Engineer: A tyrosine, offering both a ring to lean on and a hydroxyl to hydrogen-bond with, projects from a helix of our target, a PadR family transcriptional regulator from an unclassified Phenylobacterium.

The target sequence: MPEAIEIQLKKGALELCVLALLSHQDSYAYEIASRLADAIGMGEGTIYPLMRRLQGDGLVETYLVESPSGPPRKYYRLSESGRKTFEGQKDAWTSFSGAVDQIVFGGAE

The starting minibinder, 81 residues long: LKEIDRAFERMIGKPIEEMTADDLEDFVNDYLNIKFKGASFKEMESIYRKLKRRLAKVARKRGIDYREPFREFDRWLKRQQ

Predicted starting complex, target first:
Amino acid sequence: MPEAIEIQLKKGALELCVLALLSHQDSYAYEIASRLADAIGMGEGTIYPLMRRLQGDGLVETYLVESPSGPPRKYYRLSESGRKTFEGQKDAWTSFSGAVDQIVFGGAE
Amino acid sequence: LKEIDRAFERMIGKPIEEMTADDLEDFVNDYLNIKFKGASFKEMESIYRKLKRRLAKVARKRGIDYREPFREFDRWLKRQQ
Repeated sequence: MPEAIEIQLKKGALELCVLALLSHQDSYAYEIASRLADAIGMGEGTIYPLMRRLQGDGLVETYLVESPSGPPRKYYRLSESGRKTFEGQKDAWTSFSGAVDQIVFGGAE
Repeated sequence: LKEIDRAFERMIGKPIEEMTADDLEDFVNDYLNIKFKGASFKEMESIYRKLKRRLAKVARKRGIDYREPFREFDRWLKRQQ
């Protein structure tokens, strides 16, 4: 069932990318969406259901950032569980992508 | 198409007529923070009132309580005055 696997890989890759961005810097949802749209062409609206799912799974947390120049903004950060999940997903991606690359580009060796 | 409706579709990923309560909360928070960048207080008030008017209309048609997501912004605006 290649289509089901492809859909699961896309979901896993998007989640990995979100967790990676948050591992470097706390962010608000649309900032993450903009960076993913620019980098990998994902639709910006896909971010909000994903962030709710990550929060429900305990992988991210929210807090309000006070701003002197505007209203408080909701920001996301990785939880401890989220950091562990990111590292595991990063390792899994590295193994998977390496295997795929070897098949696609490696040839007869 | 109205700027608000286009922004909603771009940011949320669905037509504004399909707005849920979660969509409204997400959109209000991010849209206003983006549009307020570099805006004077008078511009911010104008942007906010236009947004609230449009979203309240859609929310009423869908039976969504729109008042809670705007309460924090209402409080913030009062503090600026």

How do they meet?

Analyst: Binder helices 1 and 2 cover that tyrosine, target Y48, along with target Y30. Helix 2 also reaches target R52 and R73, and joins helix 4 around P71 in a target loop. All structures and binding effects here are computed rather than measured, and may be mistaken.

Engineer: What does the first step, R10N/I12N/D22Y/D30V, do to the binder?

Analyst: It is predicted to impair binding severely. Originally, R10 hydrogen-bonds to target Y30, I12 rests against target Y48, D22 pairs with target R52, and D30 hydrogen-bonds to the target's Y30 backbone and Y48. The variant cannot be placed reliably, so blaming the lost polar bonds is only an inference.

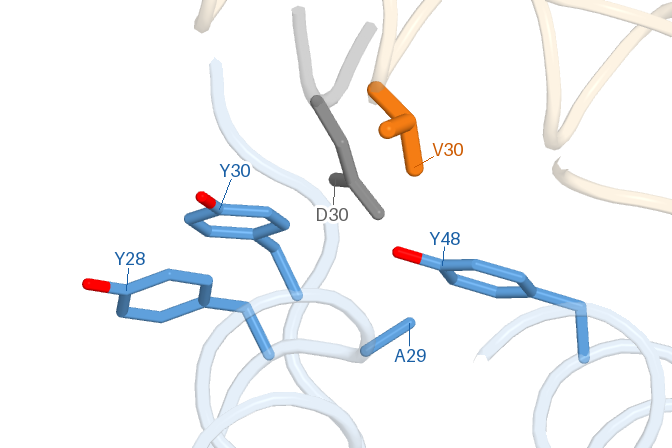
D30V, with the old side chain gray, the new one orange, and target Y28, A29, Y30 and Y48 blue. The close-ups each come from a single predicted structure, whose polar contacts are dashed; only those that persist from model to model count as bonds in the text.

Engineer: And E25Q/D30V, both in helix 2?

Analyst: The predicted effect is negative, and the binding position is uncertain. E25 only grazes target K74, which makes D30V the likelier cause: a valine side chain cannot supply aspartate's hydrogen bonds. Neither mutation is tested alone, though.

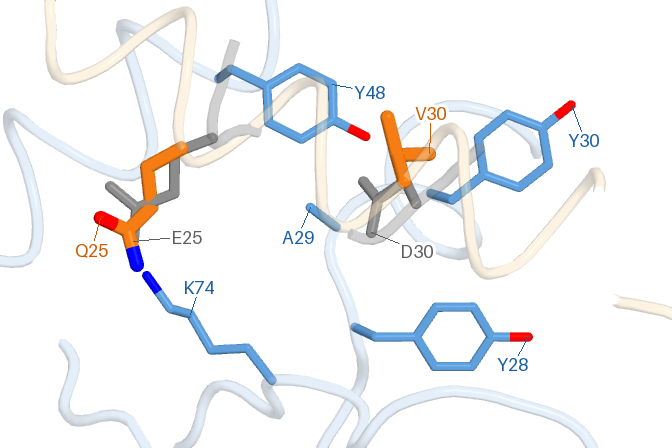
D30V and E25Q beside target Y30, Y48 and K74.

Engineer: What about I12L/Y48F, which changes the binder's own Y48?

Analyst: That is predicted to be neutral, so the start remains the running best. Leucine lies against target Y48 as its isomer isoleucine does. Binder position 48, in helix 3, has no lasting target contact with either ring.

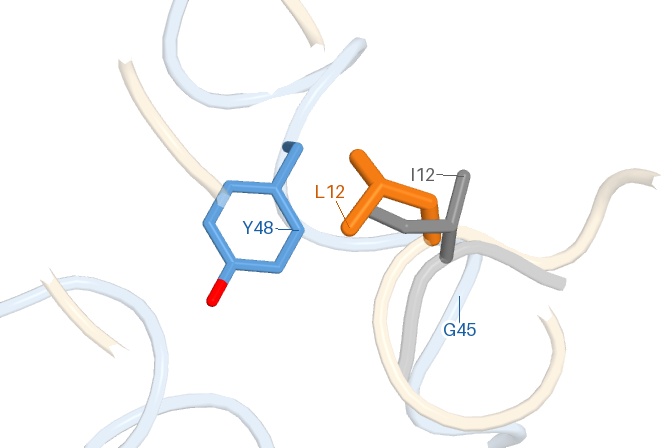
I12L beside target G45 and Y48.

Engineer: How does R10Y/D23E/N33G/I34F fare?

Analyst: It is predicted to be highly deleterious, with no dependable bound structure. In the running best, R10 and I34 meet target Y30, D23 brushes target R52, and N33 hydrogen-bonds to target R73. Glycine may loosen helix 2, and the new rings may crowd target Y30.

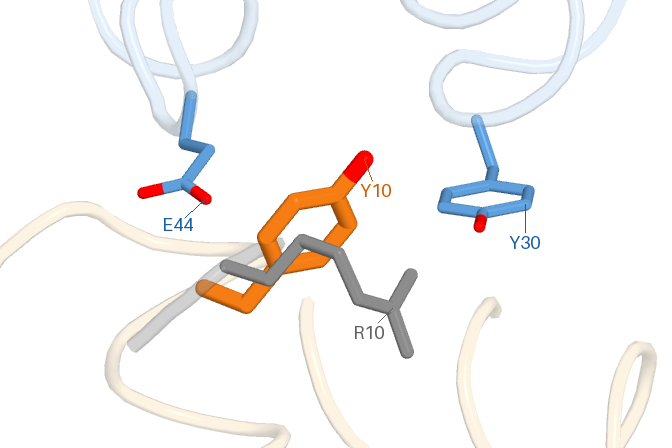
R10Y beside target Y30 and E44.

Engineer: What happens with I12H/F70Y?

Analyst: The pair is predicted to be harmless, but is not kept. Histidine preserves the contact with target Y48, suggesting that position 12 accepts a small ring as well as an aliphatic chain. Position 70, in helix 4, makes no consistent target contact before or after.

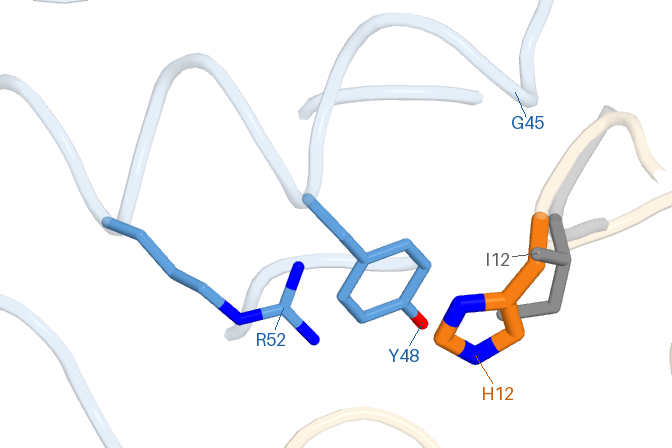
I12H near target G45, Y48 and R52.

Engineer: And M11K/D22F/F36L/F73I?

Analyst: The predicted effect is strongly negative. M11 originally leans on target Y30, D22 forms a salt bridge with target R52, and F36 and F73 flank target P71. Aromatic faces suit proline rings, so their removal may matter, but the variant's placement is too uncertain to tell.

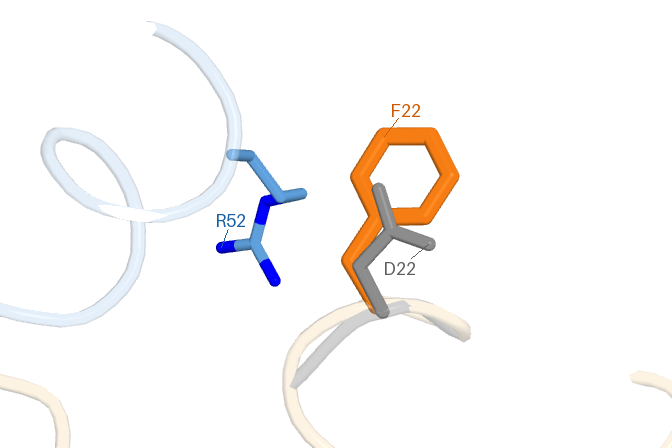
D22F near target R52, with the variant laid onto the earlier design's pose.

Engineer: What comes of E25P/D26L/F36Y/F73I?

Analyst: It is predicted to be very harmful, and no trustworthy arrangement emerges. Proline at 25, near target K74, may distort helix 2, while leucine cannot reproduce D26's salt bridge to target R52. Both phenylalanines against target P71 change too, so the causes are entangled.

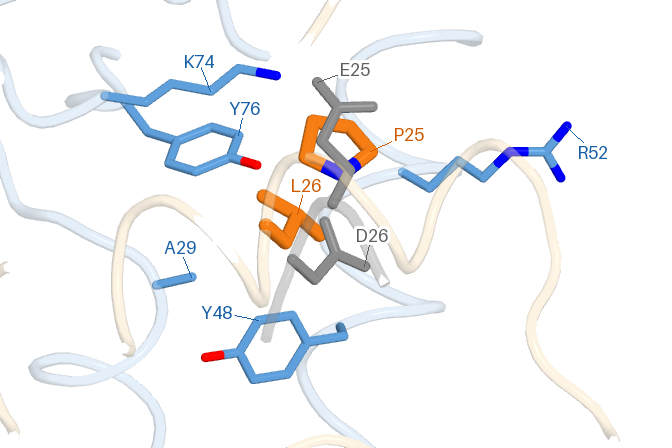
D26L and E25P near target Y48, R52, K74 and Y76.

Engineer: How about D26Y/N33Q?

Analyst: This step is predicted to impair binding greatly, leaving the new contacts unknown. D26 sits against target Y48 while pairing with target R52, a place where a bulky neutral ring plausibly fits poorly. Glutamine also lengthens the side chain that hydrogen-bonds to target R73.

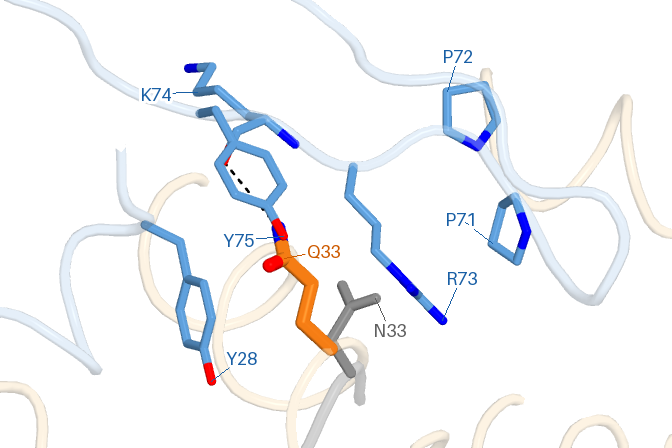
N33Q near target P71, P72 and R73.

Engineer: And E25D/N33H?

Analyst: Predicted binding is essentially unchanged, and the start stays. The shorter acid at 25 still only skims target K74. Histidine trades asparagine's hydrogen bond to target R73 for one to the target's P71 backbone and lies along that loop, apparently an even exchange.

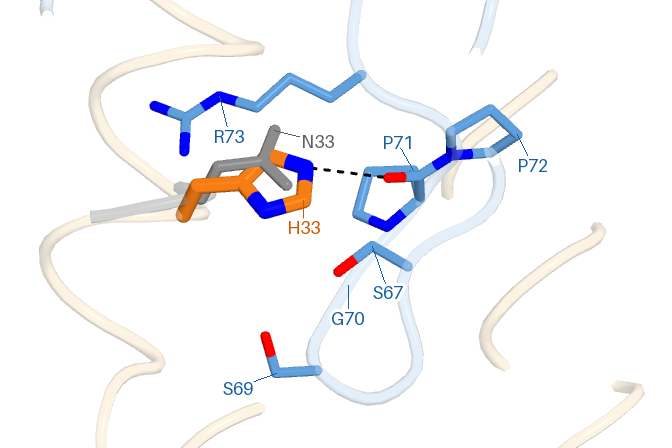
N33H beside target G70, P71, P72 and R73.

Engineer: What does I12L/N29L/P69L/E72L do?

Analyst: It is predicted to improve binding and becomes the running best. Position 29 in helix 2 goes from glancing contacts to resting on target P72. Position 72 in helix 4, previously unengaged, now meets target L64 and P72, a nonpolar patch suited to leucine. L12 keeps its contact with target Y48, and binder D23, D26 and D30 gain salt bridges, though N33 loses its hydrogen bond. L69 has no steady contact here, but replacing proline may stabilize helix 4. The credit belongs to the set.

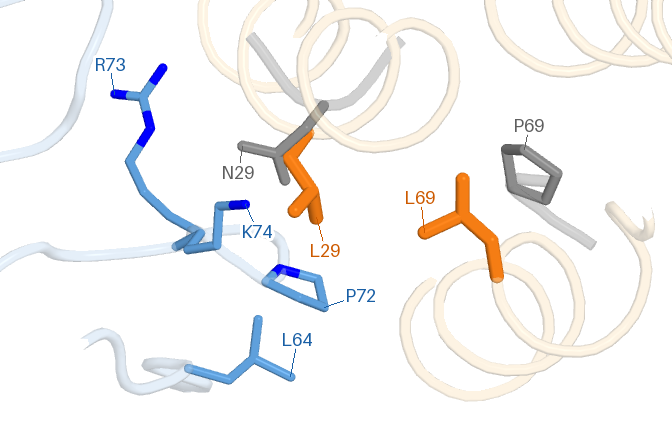
N29L and P69L near target L64, P72, R73 and K74.

Engineer: From that design, what about M11E/W76H?

Analyst: A large negative effect is predicted, without a reliable complex. W76 in helix 4 covers target G70, P71 and P72 and hydrogen-bonds to the loop's backbone. Histidine offers less surface, and M11E puts a charge where methionine meets target Y30. Either could be responsible.

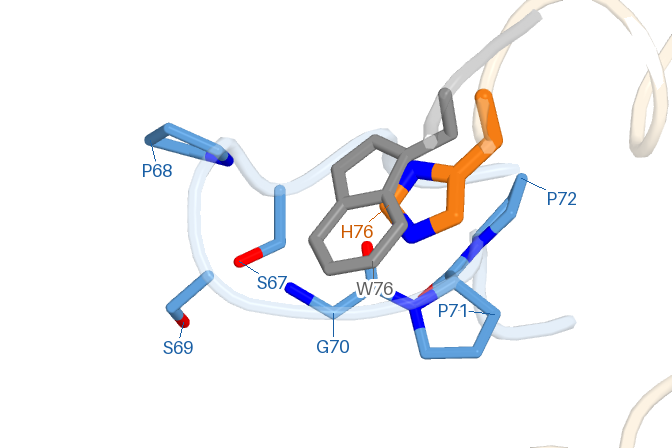
W76H beside the target loop from S67 to P72.

Engineer: How does D23S/F36Y turn out?

Analyst: It is predicted to be deleterious. Serine touches target Y48 but gives up D23's salt bridge to target R52, while Y36 keeps the contact with target P71. Binder E25 and D30 also lose salt bridges, and new contacts around target G45 and Y48 seem not to compensate.

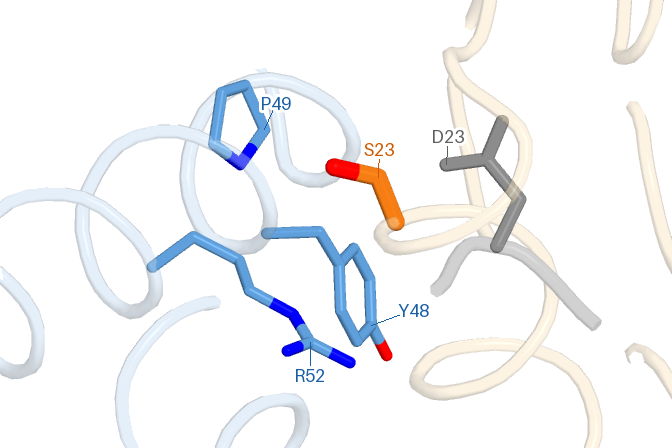
D23S near target Y48, P49 and R52.

Engineer: And M11L/E25D/F73W/Q80R?

Analyst: That combination is predicted to be severely harmful. In the running best, M11 meets target Y30, E25 now pairs with target K74, F73 lies on target P71 and P72, and Q80 grazes target P68. A shorter acid might fall out of reach, or tryptophan might overfill its space, but there is no credible bound model to decide.

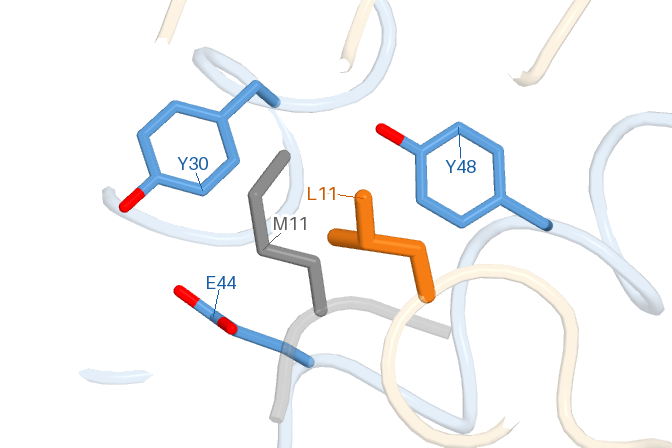
M11L near target Y30, E44 and Y48.

Engineer: What is the effect of F36R/Q80Y?

Analyst: The predicted effect is negative. Arginine keeps F36's contact with target P71 and adds a hydrogen bond to the target's S69 backbone, but brings positive charge close to target R73, whose salbridge partner, binder D30, disengages from it. Repulsion may outweigh Y80's fuller contact with target S67 and P68.

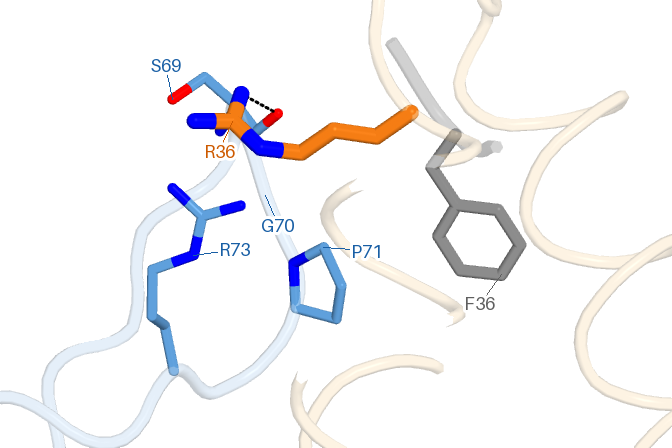
F36R beside target S69, G70, P71 and R73.

Engineer: How about G13R/L72V?

Analyst: It is predicted to impair binding sharply, and its position on the target is unresolved. G13 sits in a binder loop close to target G45, where arginine may not fit. Valine, shorter than leucine, may also fail to reach target L64 and P72.

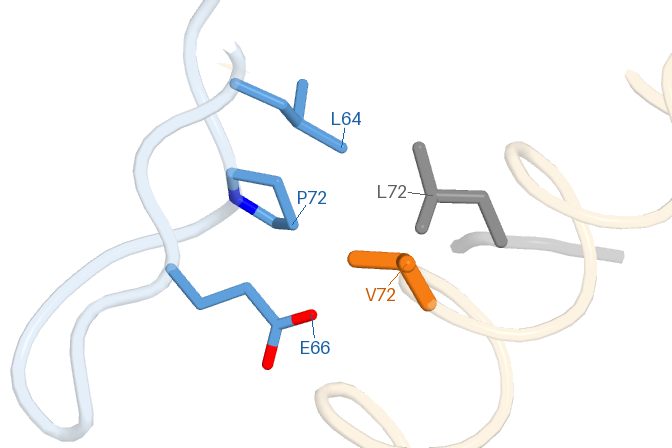
L72V near target L64, E66 and P72.

Engineer: And F41L/W76Y?

Analyst: This pair is predicted to be beneficial and is carried forward. Tyrosine still covers target G70, P71 and P72 without tryptophan's hydrogen bonds to the loop backbone, suggesting that the aromatic face matters more. Binder N33 regains its hydrogen bond to target R73, and L72 reaches target E66. Position 41 in helix 3 stays off the interface, so contacts cannot explain any share it has.

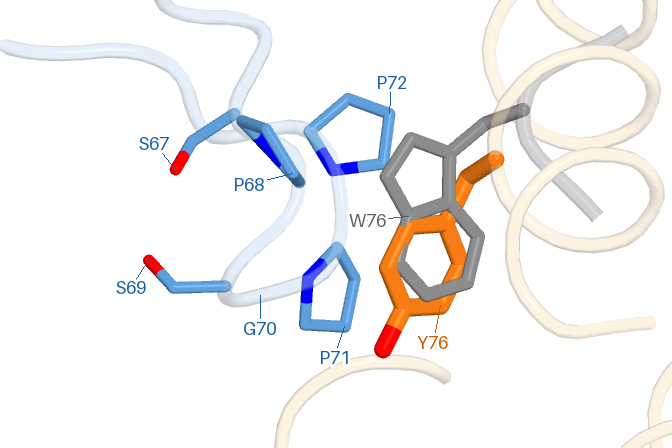
W76Y beside target G70, P71 and P72.

Engineer: What follows from M11E/L12W/I34Q/R75H?

Analyst: The step is predicted to be strongly deleterious. M11, by now only brushing target G45 and Y48, becomes an acid beside target E44, where repulsion is likely. Q34 nearly loses I34's contact with target Y30, and H75 forfeits R75's salt bridge to target E66. W12 extends from target Y48 to R52, while binder D22 loses contacts with that arginine.

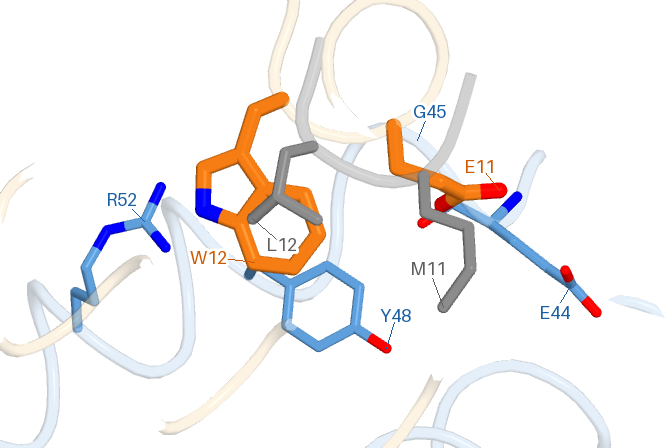
M11E and L12W near target E44, G45, Y48 and R52.

Engineer: What about I34Q/L72Y?

Analyst: It is predicted to be harmful. Tyrosine meets target L64, E66 and P72 just as leucine does, whereas glutamine hardly reaches target Y30. Losing isoleucine's nonpolar contact with that ring is the more visible explanation, though the added bulk at 72 could contribute.

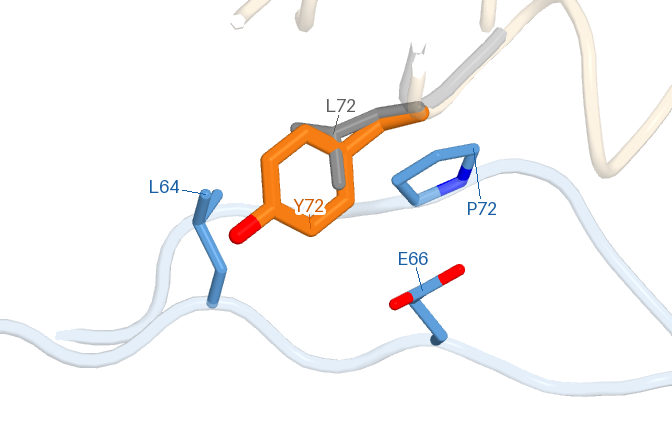
L72Y beside target L64, E66 and P72.

Engineer: And L29A/L51I?

Analyst: The predicted effect is positive, giving a new running best. Alanine sits against target R73 where leucine meets target P72, and position 51 in helix 3 has no stable target contact either way. Binder M11 settles on target Y48 and D22 gains hydrogen bonds to target Q55 and K74, while Q80 loses one to target P68. The smaller side chain may let helix 2 seat differently, but neither mutation is isolated.

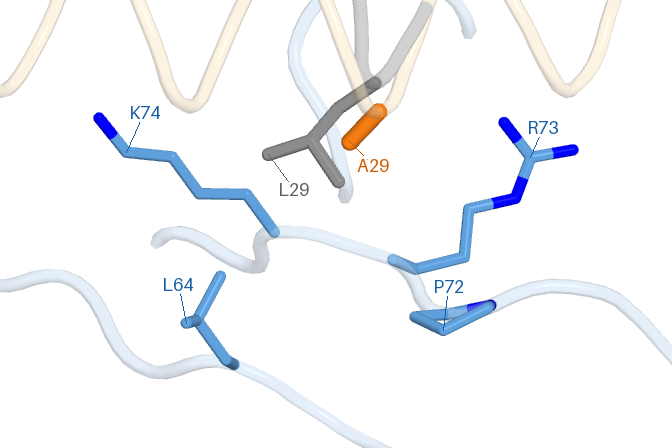
L29A near target L64, P72, R73 and K74.

Engineer: Which design is best overall?

Analyst: The one from that step: LKEIDRAFERMLGKPIEEMTADDLEDFVADYLNIKFKGASLKEMESIYRKIKRRLAKVARKRGIDYRELFRLFDRYLKRQQ

Relative to the start it carries I12L/N29A/F41L/L51I/P69L/E72L/W76Y. Together these are predicted to improve binding greatly, and the interface is modelled with confidence.

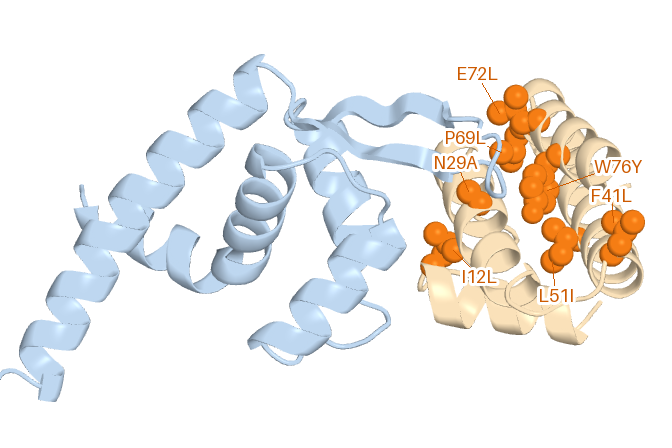
The final complex, with the target pale blue, the binder pale orange and side chains that differ from the start as orange spheres.

Engineer: So what does this target want from a binder?

Analyst: The predictions favor an acidic helix 2, with D22, D23, E25 and D26 facing target R52 and K74, and D30 hydrogen-bonding to the target's Y30 backbone and Y48. Around those tyrosines they favor nonpolar M11 and I34, while position 12 accepts isoleucine, leucine or histidine. Near target R73, a small residue suits position 29, and asparagine or histidine suits 33.

They also favor aromatic F36, F73 and Y76 around the target's P71 and P72, leucines at 69 and 72 against target L64, and R75 and R79 opposite target E66. Because the mutations come in groups, the cautions are inferences: avoid stripping helix 2 of its acids or putting proline or glycine into it, shrinking the nonpolar cover over the target prolines, and placing like charges beside target E44 or R73.